Researcher: A tyrosine sits in a loop at the binding site of our target, a YdhG-like domain-containing protein from Portibacter. The binder is a 91-residue minibinder.

Target: MAMKKYNSVEDYFADQTGIHLEILNKIKDLILEEAPRAKSAISYGMPSYTLGKVIAGMYSYKNHVSFYPFEGTLVEKYQDQLEGYKCLKGTIQLDIKKEFPEEIIRQIVKDKLKMINA

Starting binder: AQQQQQQEEDQEDDQEEIEFLKRLLKAAKKLQKLYLLNGNYNSDEFDFLTQLLKDYDDIITTLITTTTTTTTTDADPDPDPPPDLLPPPAA

This is the structural model for those sequences.
């Protein structure tokens, strides 16, 4: 199946439905709450939010939405608080059957913004 | 049974993510090469591309290793590893 190309994050979100879209919107809402001037972009084929530099990207798969802060140390820092989610270097796999870990994702966004602004 | 079904679905899902990340890495490598060839690049974007490429190779390796230890003895044949990324020219 050919990979669909998206011109904007809005077009990507418009193609998503159900639980996947809810998780994507929660990530978007967290980023915009912490960085109201962040802009959406398709970065290297991936939906993402930027503030000069990339804050984070995200992508939907069949059974999870991956959150990509593009900084492996941030996932490692919080992984003890992400029990039940599969955490990889630079990636948190947000299982669609599990509750969205709002506070931890927010803290990762805050830490990433500190790195960007440093 | 449910646990076995869940593990098989997780492995298929990870394969989808591996394929997407491989395509993203291909695009990132192409862009990084263009930045190096042009010699006129934003150092912050170059540093980001370098970190992206490093982190995603590690992610792909981890996903393959986790999948291999549970289902197969002969993992997806290694695509020819990309040549080592050139060190950043300055920074």
């Amino acid at each position: 199946m050919a990979m669909k190309k998206y011109n904007s994050v809005e077009d990507y979100f418009a193609d998503q439905t159900g639980i996947h879209l809810e998780i994507l919107n929660k990530i978007k809402d967290l980023i915009l709450e912490e960085a109201p001037r962040a802009k959406s972009a398709i970065s290297y084929g991936m939906p993402s939010y930027t503030l000069g530099k990339v804050i984070a990207g995200m992508y939907s798969y069949k059974n999870h939405v991956s959150f990509y802060p593009f900084e492996g140390t941030l996932v490692e820092k919080y992984q003890d608080q992400l029990e039940g989610y599969k955490c990889l270097k630079g990636t948190i796999q947000l299982d669609i059957k599990k509750e969205f870990p709002e506070e931890i994702i927010r803290q990762i966004v805050k830490d990433k913004l500190k790195m960007i602004n440093a | 049974a449910q646990q076995q079904q869940q593990q098989e679905e997780d492995q298929e899902d990870d394969q989808e993510e591996i394929e997407f990340l491989k395509r993203l890495l291909k695009a990132a490598k192409k862009l990084q090469k263009l930045y190096l060839l042009n010699g006129n690049y934003n150092s912050d974007e170059f540093d980001f591309l370098t970190q992206l490429l490093k982190d995603y190779d590690d992610i792909i390796t981890t996903l393959i290793t986790t999948t291999t230890t549970t289902t197969t003895t002969d993992a997806d044949p290694d695509p020819d590893p990309p040549p080592d990324l050139l060190p950043p020219p300055a920074a």

How do they meet?

Modeller: That tyrosine, the target's Tyr44, lies against both binder helices. Helix 1 also crosses the target's strands, while helix 2 reaches loops around its Phe70 and Gly90. All structures and effects on binding here are computed, not measured. Each mutant is compared with the parent, the best design so far.

Researcher: What does E17R do in the binder's first helix?

Modeller: Predicted binding is greatly reduced. Glu17 hydrogen-bonds to the target's His64, Ser66, Tyr68 and Gln93, whereas the mutant cannot be placed reliably. A longer, positive side chain probably cannot fit a cluster that suits a carboxylate.

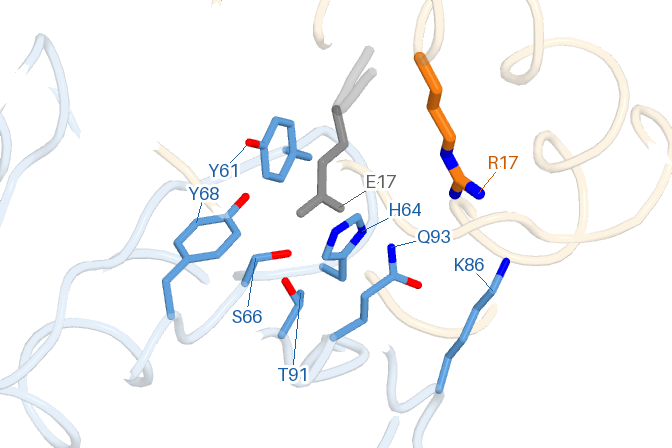
E17R overlaid on the parent's pose near His64, Ser66, Tyr68 and Gln93, with old side chain gray, new orange and target residues blue. Throughout, dashed lines are the polar contacts of just the one model drawn; the text follows the consensus of the predictions, so the two can differ.

Researcher: And D55Y, in helix 2?

Modeller: Predicted affinity increases. Asp55 only grazes the target's Phe70 and Glu71. Tyrosine lies against both, reaches Tyr68 and Gly90, and hydrogen-bonds to the Phe70 and Gly90 backbones as the pose shifts. Its ring likely fills space that aspartate leaves empty. This becomes the parent.

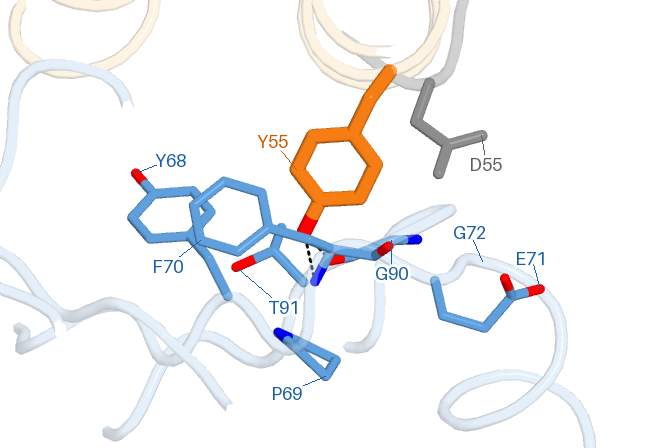
D55Y beside the target's Tyr68, Phe70, Glu71 and Gly90.

Researcher: What about Y55R/D80P?

Modeller: Predicted affinity decreases sharply, and no dependable pose emerges. The pair removes the Tyr55 ring and, in the binder's loop, Asp80, which hydrogen-bonds to the backbone of the target's Met3. Either loss could be responsible.

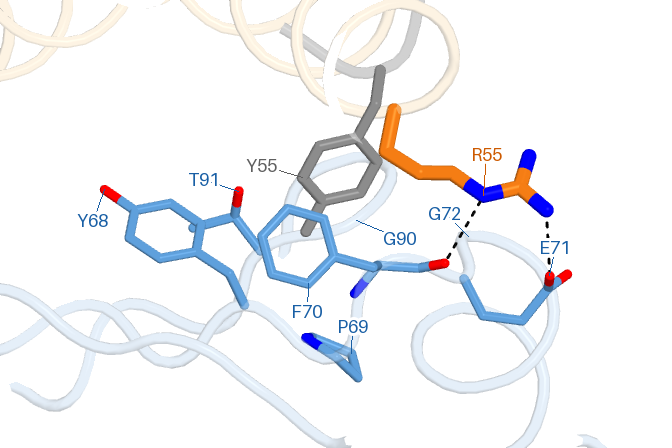
Y55R among the target's Tyr68, Phe70, Glu71 and Gly90.

Researcher: How does L24H/Y56V fare, with a change in each helix?

Modeller: Predicted binding is reduced. Leu24 touches the target's Gly45; histidine instead meets Tyr44 and Met46 and bonds to the Tyr44 backbone. Valine loses Tyr56's bond to that backbone and its contact with Phe70. The lost ring may outweigh the gain, but neither change is isolated.

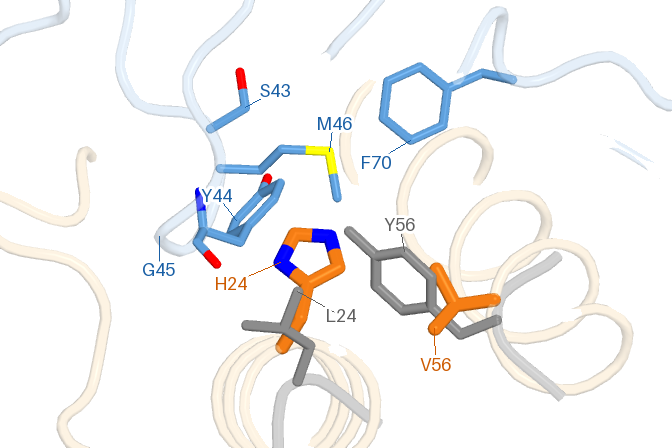
L24H/Y56V near the target's Tyr44, Gly45, Met46 and Phe70.

Researcher: And Y56R/L63F, both in helix 2?

Modeller: Here predicted affinity decreases. Phe63 touches the target's Leu88 as leucine does, while Arg56 finds no lasting partner, and the pose moves. Losing Tyr56 is a plausible cause, shared with the previous mutant, though again it is not the only change.

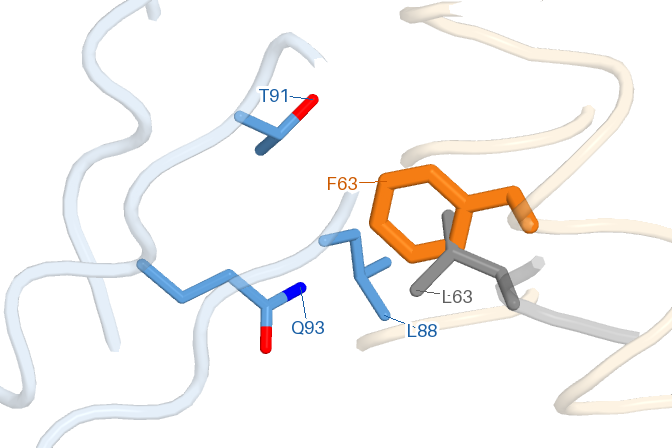
L63F beside the target's Leu88, Thr91 and Gln93.

Researcher: What happens with F20M in helix 1?

Modeller: It reduces predicted binding. Methionine keeps phenylalanine's partners, the target's Met3, Met46, Tyr59 and Tyr61. The pose shifts and the binder's Glu16 loses its bond to the target's Lys62 backbone, but the contacts offer no clear explanation.

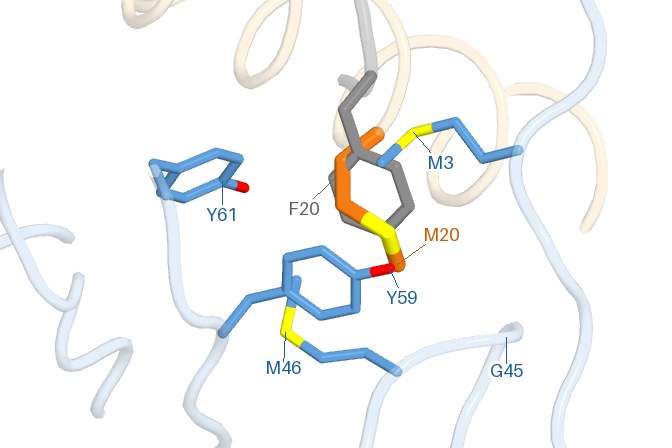
F20M among the target's Met3, Met46, Tyr59 and Tyr61.

Researcher: And next door, L21P?

Modeller: Predicted binding is strongly reduced. Leu21 rests against the target's Tyr68, and with proline the binder's placement is uncertain. Proline lacks the amide hydrogen a helix needs, so it probably distorts the stretch carrying Glu17 and Phe20.

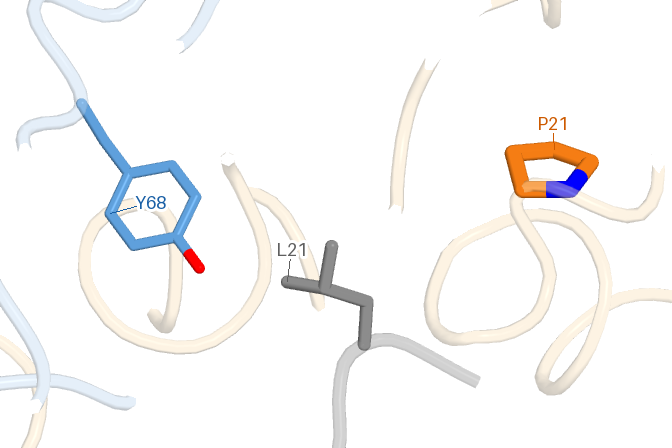
L21P overlaid on the parent's pose beside the target's Tyr68.

Researcher: What does E17D give?

Modeller: A decrease in predicted affinity. Aspartate keeps the bonds to the target's His64, Ser66, Tyr68 and Gln93, but the pose shifts, and the binder's Asp13 loses its bonds to the target's Lys62 and Asn63 backbones. The shorter side chain may pull the helix out of position to reach the same partners.

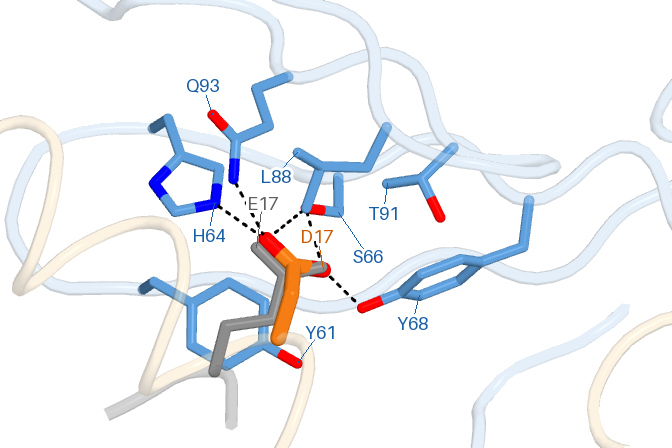
E17D facing the target's His64, Ser66, Tyr68 and Gln93.

Researcher: How about E17A/F20L?

Modeller: Predicted affinity decreases steeply, leaving no trustworthy pose. Alanine cannot make Glu17's hydrogen bonds, and leucine offers the target's methionines and tyrosines less surface than Phe20. The missing carboxylate fits the other results at position 17, though F20L may contribute.

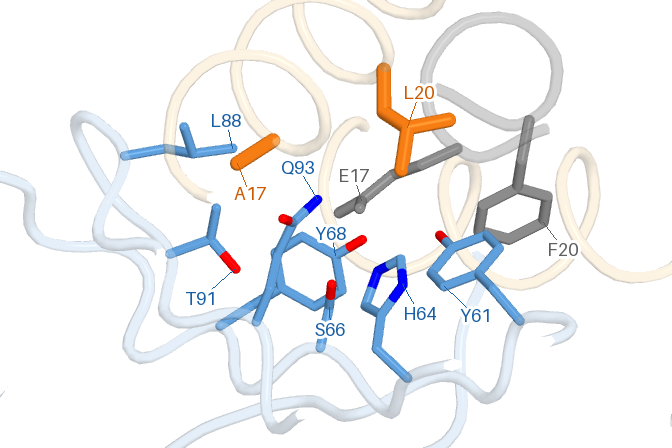
E17A/F20L overlaid on the parent's pose near the target's Tyr61, His64, Ser66, Tyr68 and Gln93.

Researcher: And F20M/L31H, both in helix 1?

Modeller: Predicted binding is improved. Met20 keeps only Tyr59 and Tyr61 of phenylalanine's target partners. Leu31 has no persistent contact in the parent, but His31 meets the target's Tyr44, which also gains a hydrogen bond from the binder's Glu45. Since F20M alone is unfavorable, histidine appears to supply the gain, perhaps because its polar ring suits a tyrosine. Both changes carry forward.

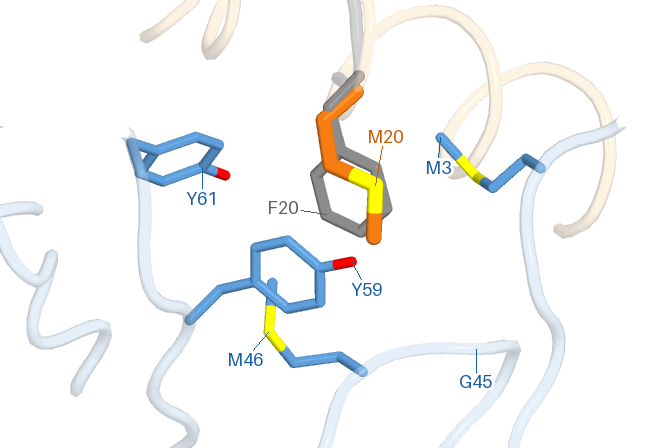
F20M near the target's Met3, Met46, Tyr59 and Tyr61.

Researcher: What about I59R in helix 2?

Modeller: There is a large decrease in predicted affinity. Ile59 nestles against the target's Tyr68 and Thr91, while the arginine mutant has no convincing placement. A long, charged side chain is probably hard to bury there.

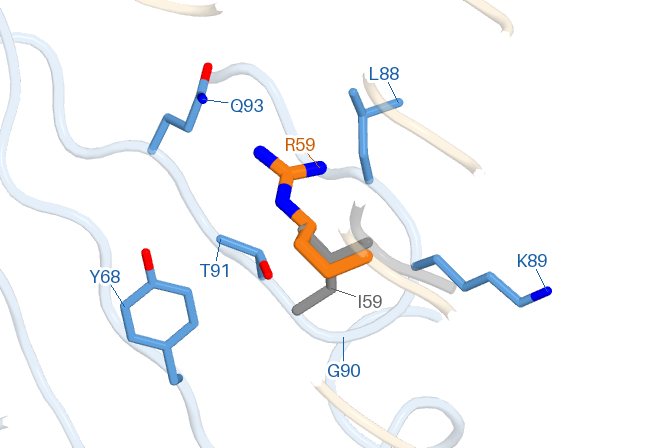
I59R near the target's Tyr68, Lys89, Gly90 and Thr91.

Researcher: How does M20Y/T62F compare?

Modeller: Predicted binding is reduced. Tyr20 keeps the target's Tyr59 and Tyr61, adds Met3 and bonds to the Gly45 backbone. In helix 2, Phe62 touches the target's Lys89 where threonine touches Leu88. The binder's Glu45 lets go of Tyr44, although His31 gains a bond to it. These exchanges do not single out a cause.

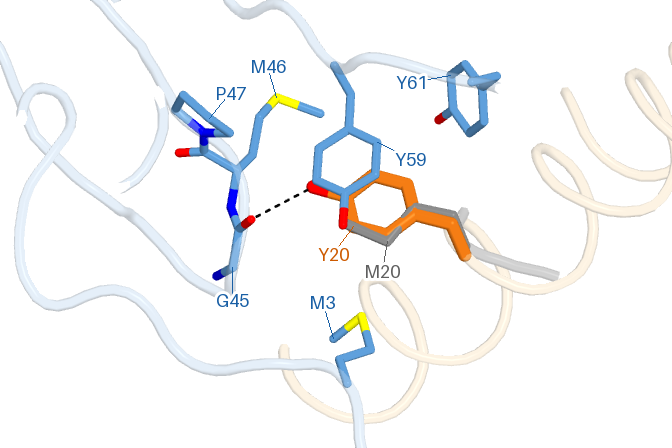
M20Y among the target's Met3, Gly45, Tyr59 and Tyr61.

Researcher: And Q15I/E16A, in helix 1?

Modeller: Predicted affinity increases. Position 15 stays clear of the target with either side chain. Glu16 touches the target's Tyr61 and bonds to the Lys62 backbone, whereas alanine only brushes Tyr61. The binder's Asp13 now contacts Lys62 and bonds to the His64 backbone. Trimming Glu16 may let the helix settle, but the credit cannot be divided. This is the new parent.

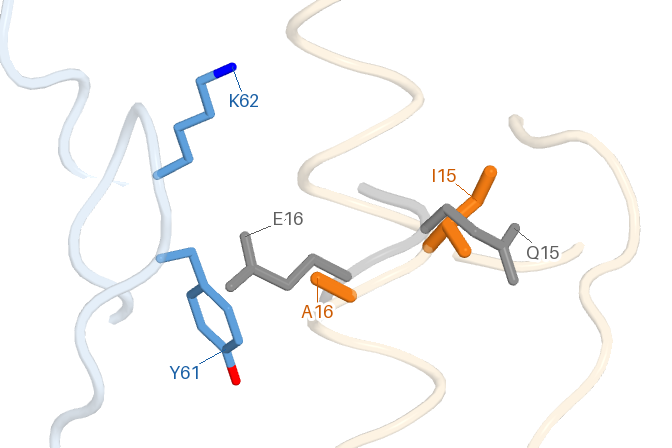
Q15I/E16A near the target's Tyr61 and Lys62.

Researcher: What does E8Q/L24M do in the same helix?

Modeller: Predicted binding is greatly reduced. Neither Glu8 nor Gln8 engages the target. Met24 keeps leucine's contacts with the target's Tyr44 and Met46 and adds Gly45 and Tyr59, but the binder's Tyr55 loses Tyr68 and Gly90. A local gain seems to come at a cost on the other helix.

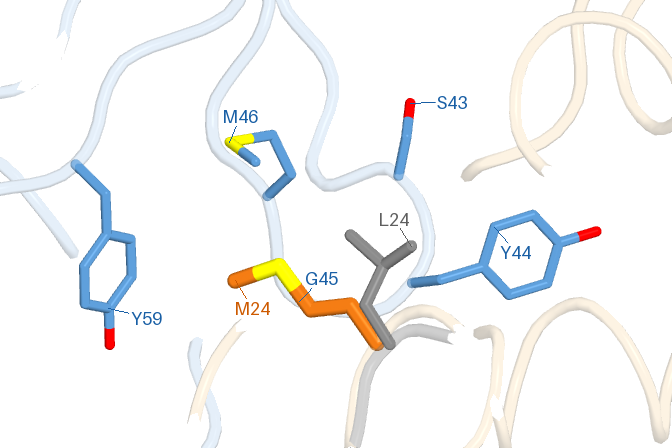
L24M beside the target's Tyr44, Gly45, Met46 and Tyr59.

Researcher: And L24M by itself?

Modeller: Predicted affinity again decreases sharply, so E8Q is not needed for the drop. Met24 has the same partners as leucine, yet the binder's Tyr55 loses the target's Tyr68 and its bond to the Phe70 backbone. Branched leucine may set a spacing that helix 2 depends on.

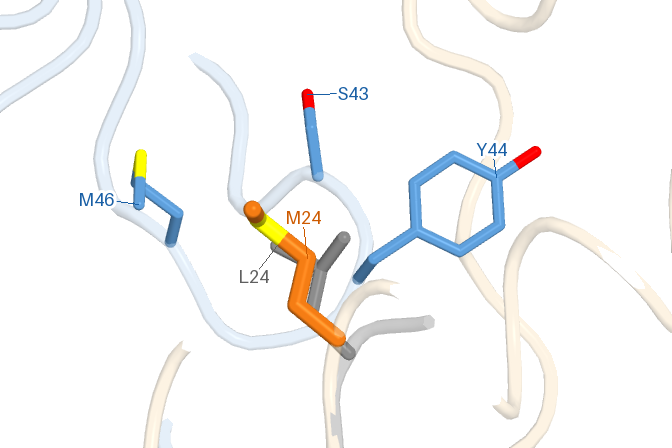
L24M beside the target's Ser43, Tyr44 and Met46.

Researcher: What about A27M/D80L?

Modeller: The reduction in predicted binding is large. In helix 1, Met27 touches the target's Tyr44 as alanine does, but neighboring Ala28 loses that contact. Leu80 gives up Asp80's salt bridge with the target's Lys5 and its backbone bond with Tyr44. Crowding or a released loop could explain it.

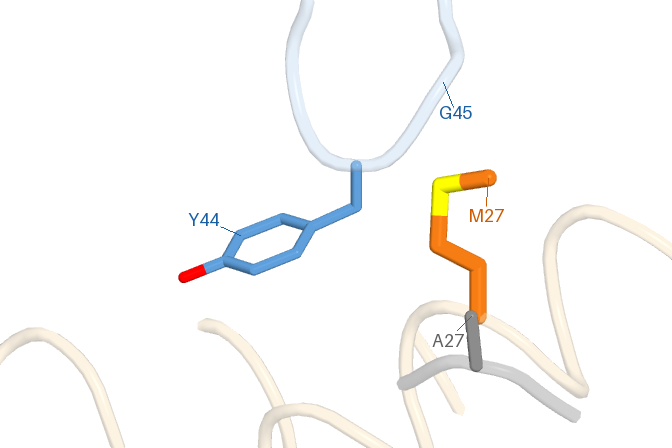
A27M beside the target's Tyr44 and Gly45.

Researcher: How does I59T fare?

Modeller: Predicted affinity decreases. Threonine trades isoleucine's contacts with the target's Tyr68 and Thr91 for Leu88 and a bond to the Lys89 backbone. That bond apparently does not repay the lost hydrophobic contact, consistent with the arginine result.

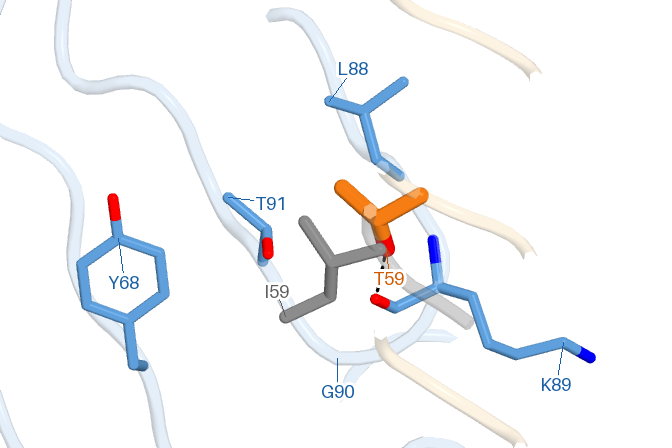
I59T near the target's Tyr68, Leu88, Lys89 and Thr91.

Researcher: And A27M/I59T?

Modeller: Predicted binding is reduced. Thr59 makes the same trade, Met27 reaches the target's Gly45 as well as Tyr44, and the pose shifts. The drop is milder than with A27M/D80L, hinting that losing Asp80 matters in that mutant.

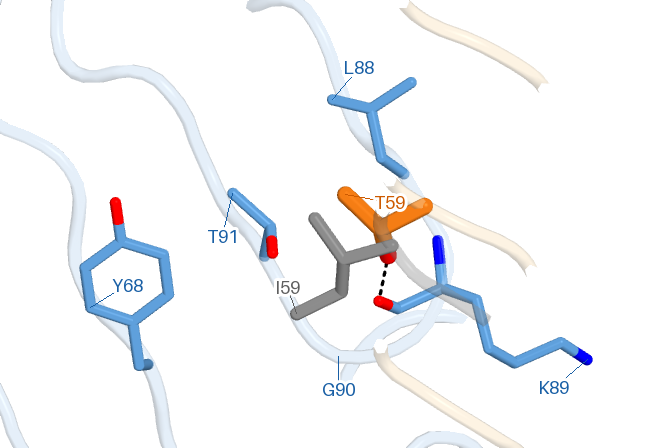
I59T beside the target's Tyr68, Leu88, Lys89 and Thr91.

Researcher: Which design comes out best?

Modeller: The one carrying Q15I/E16A/F20M/L31H/D55Y. Its predicted binding is greatly improved over the start, and its interface is modelled with confidence.

Final binder: AQQQQQQEEDQEDDIAEIEMLKRLLKAAKKHQKLYLLNGNYNSDEFDFLTQLLKYYDDIITTLITTTTTTTTTDADPDPDPPPDLLPPPAA

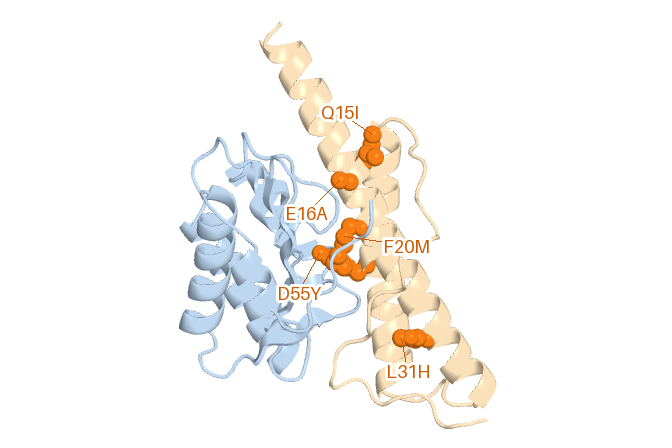
The final complex, with target pale blue, binder pale orange and side chains that differ from the start as orange spheres.

Researcher: So what does this target want from a binder?

Modeller: The predictions favor glutamate at binder position 17, reaching the target's His64, Ser66, Tyr68 and Gln93, with Asp13 holding the nearby backbone. They favor tyrosine at 55, between the target's Phe70 and Gly90, and hydrophobic isoleucine at 59, against Tyr68 and Thr91. Around the target's Tyr44, they favor Leu24 and His31, and probably keeping Tyr56 and Asp80, which are only changed in pairs. Position 20 holds a hydrophobic side chain, with methionine carried forward only alongside His31.

They disfavor arginine at 17 or 59, a shorter acid at 17, threonine at 59, proline at 21 and methionine at 24. An added contact is no guarantee of better predicted binding, especially when anchors elsewhere on the binder loosen.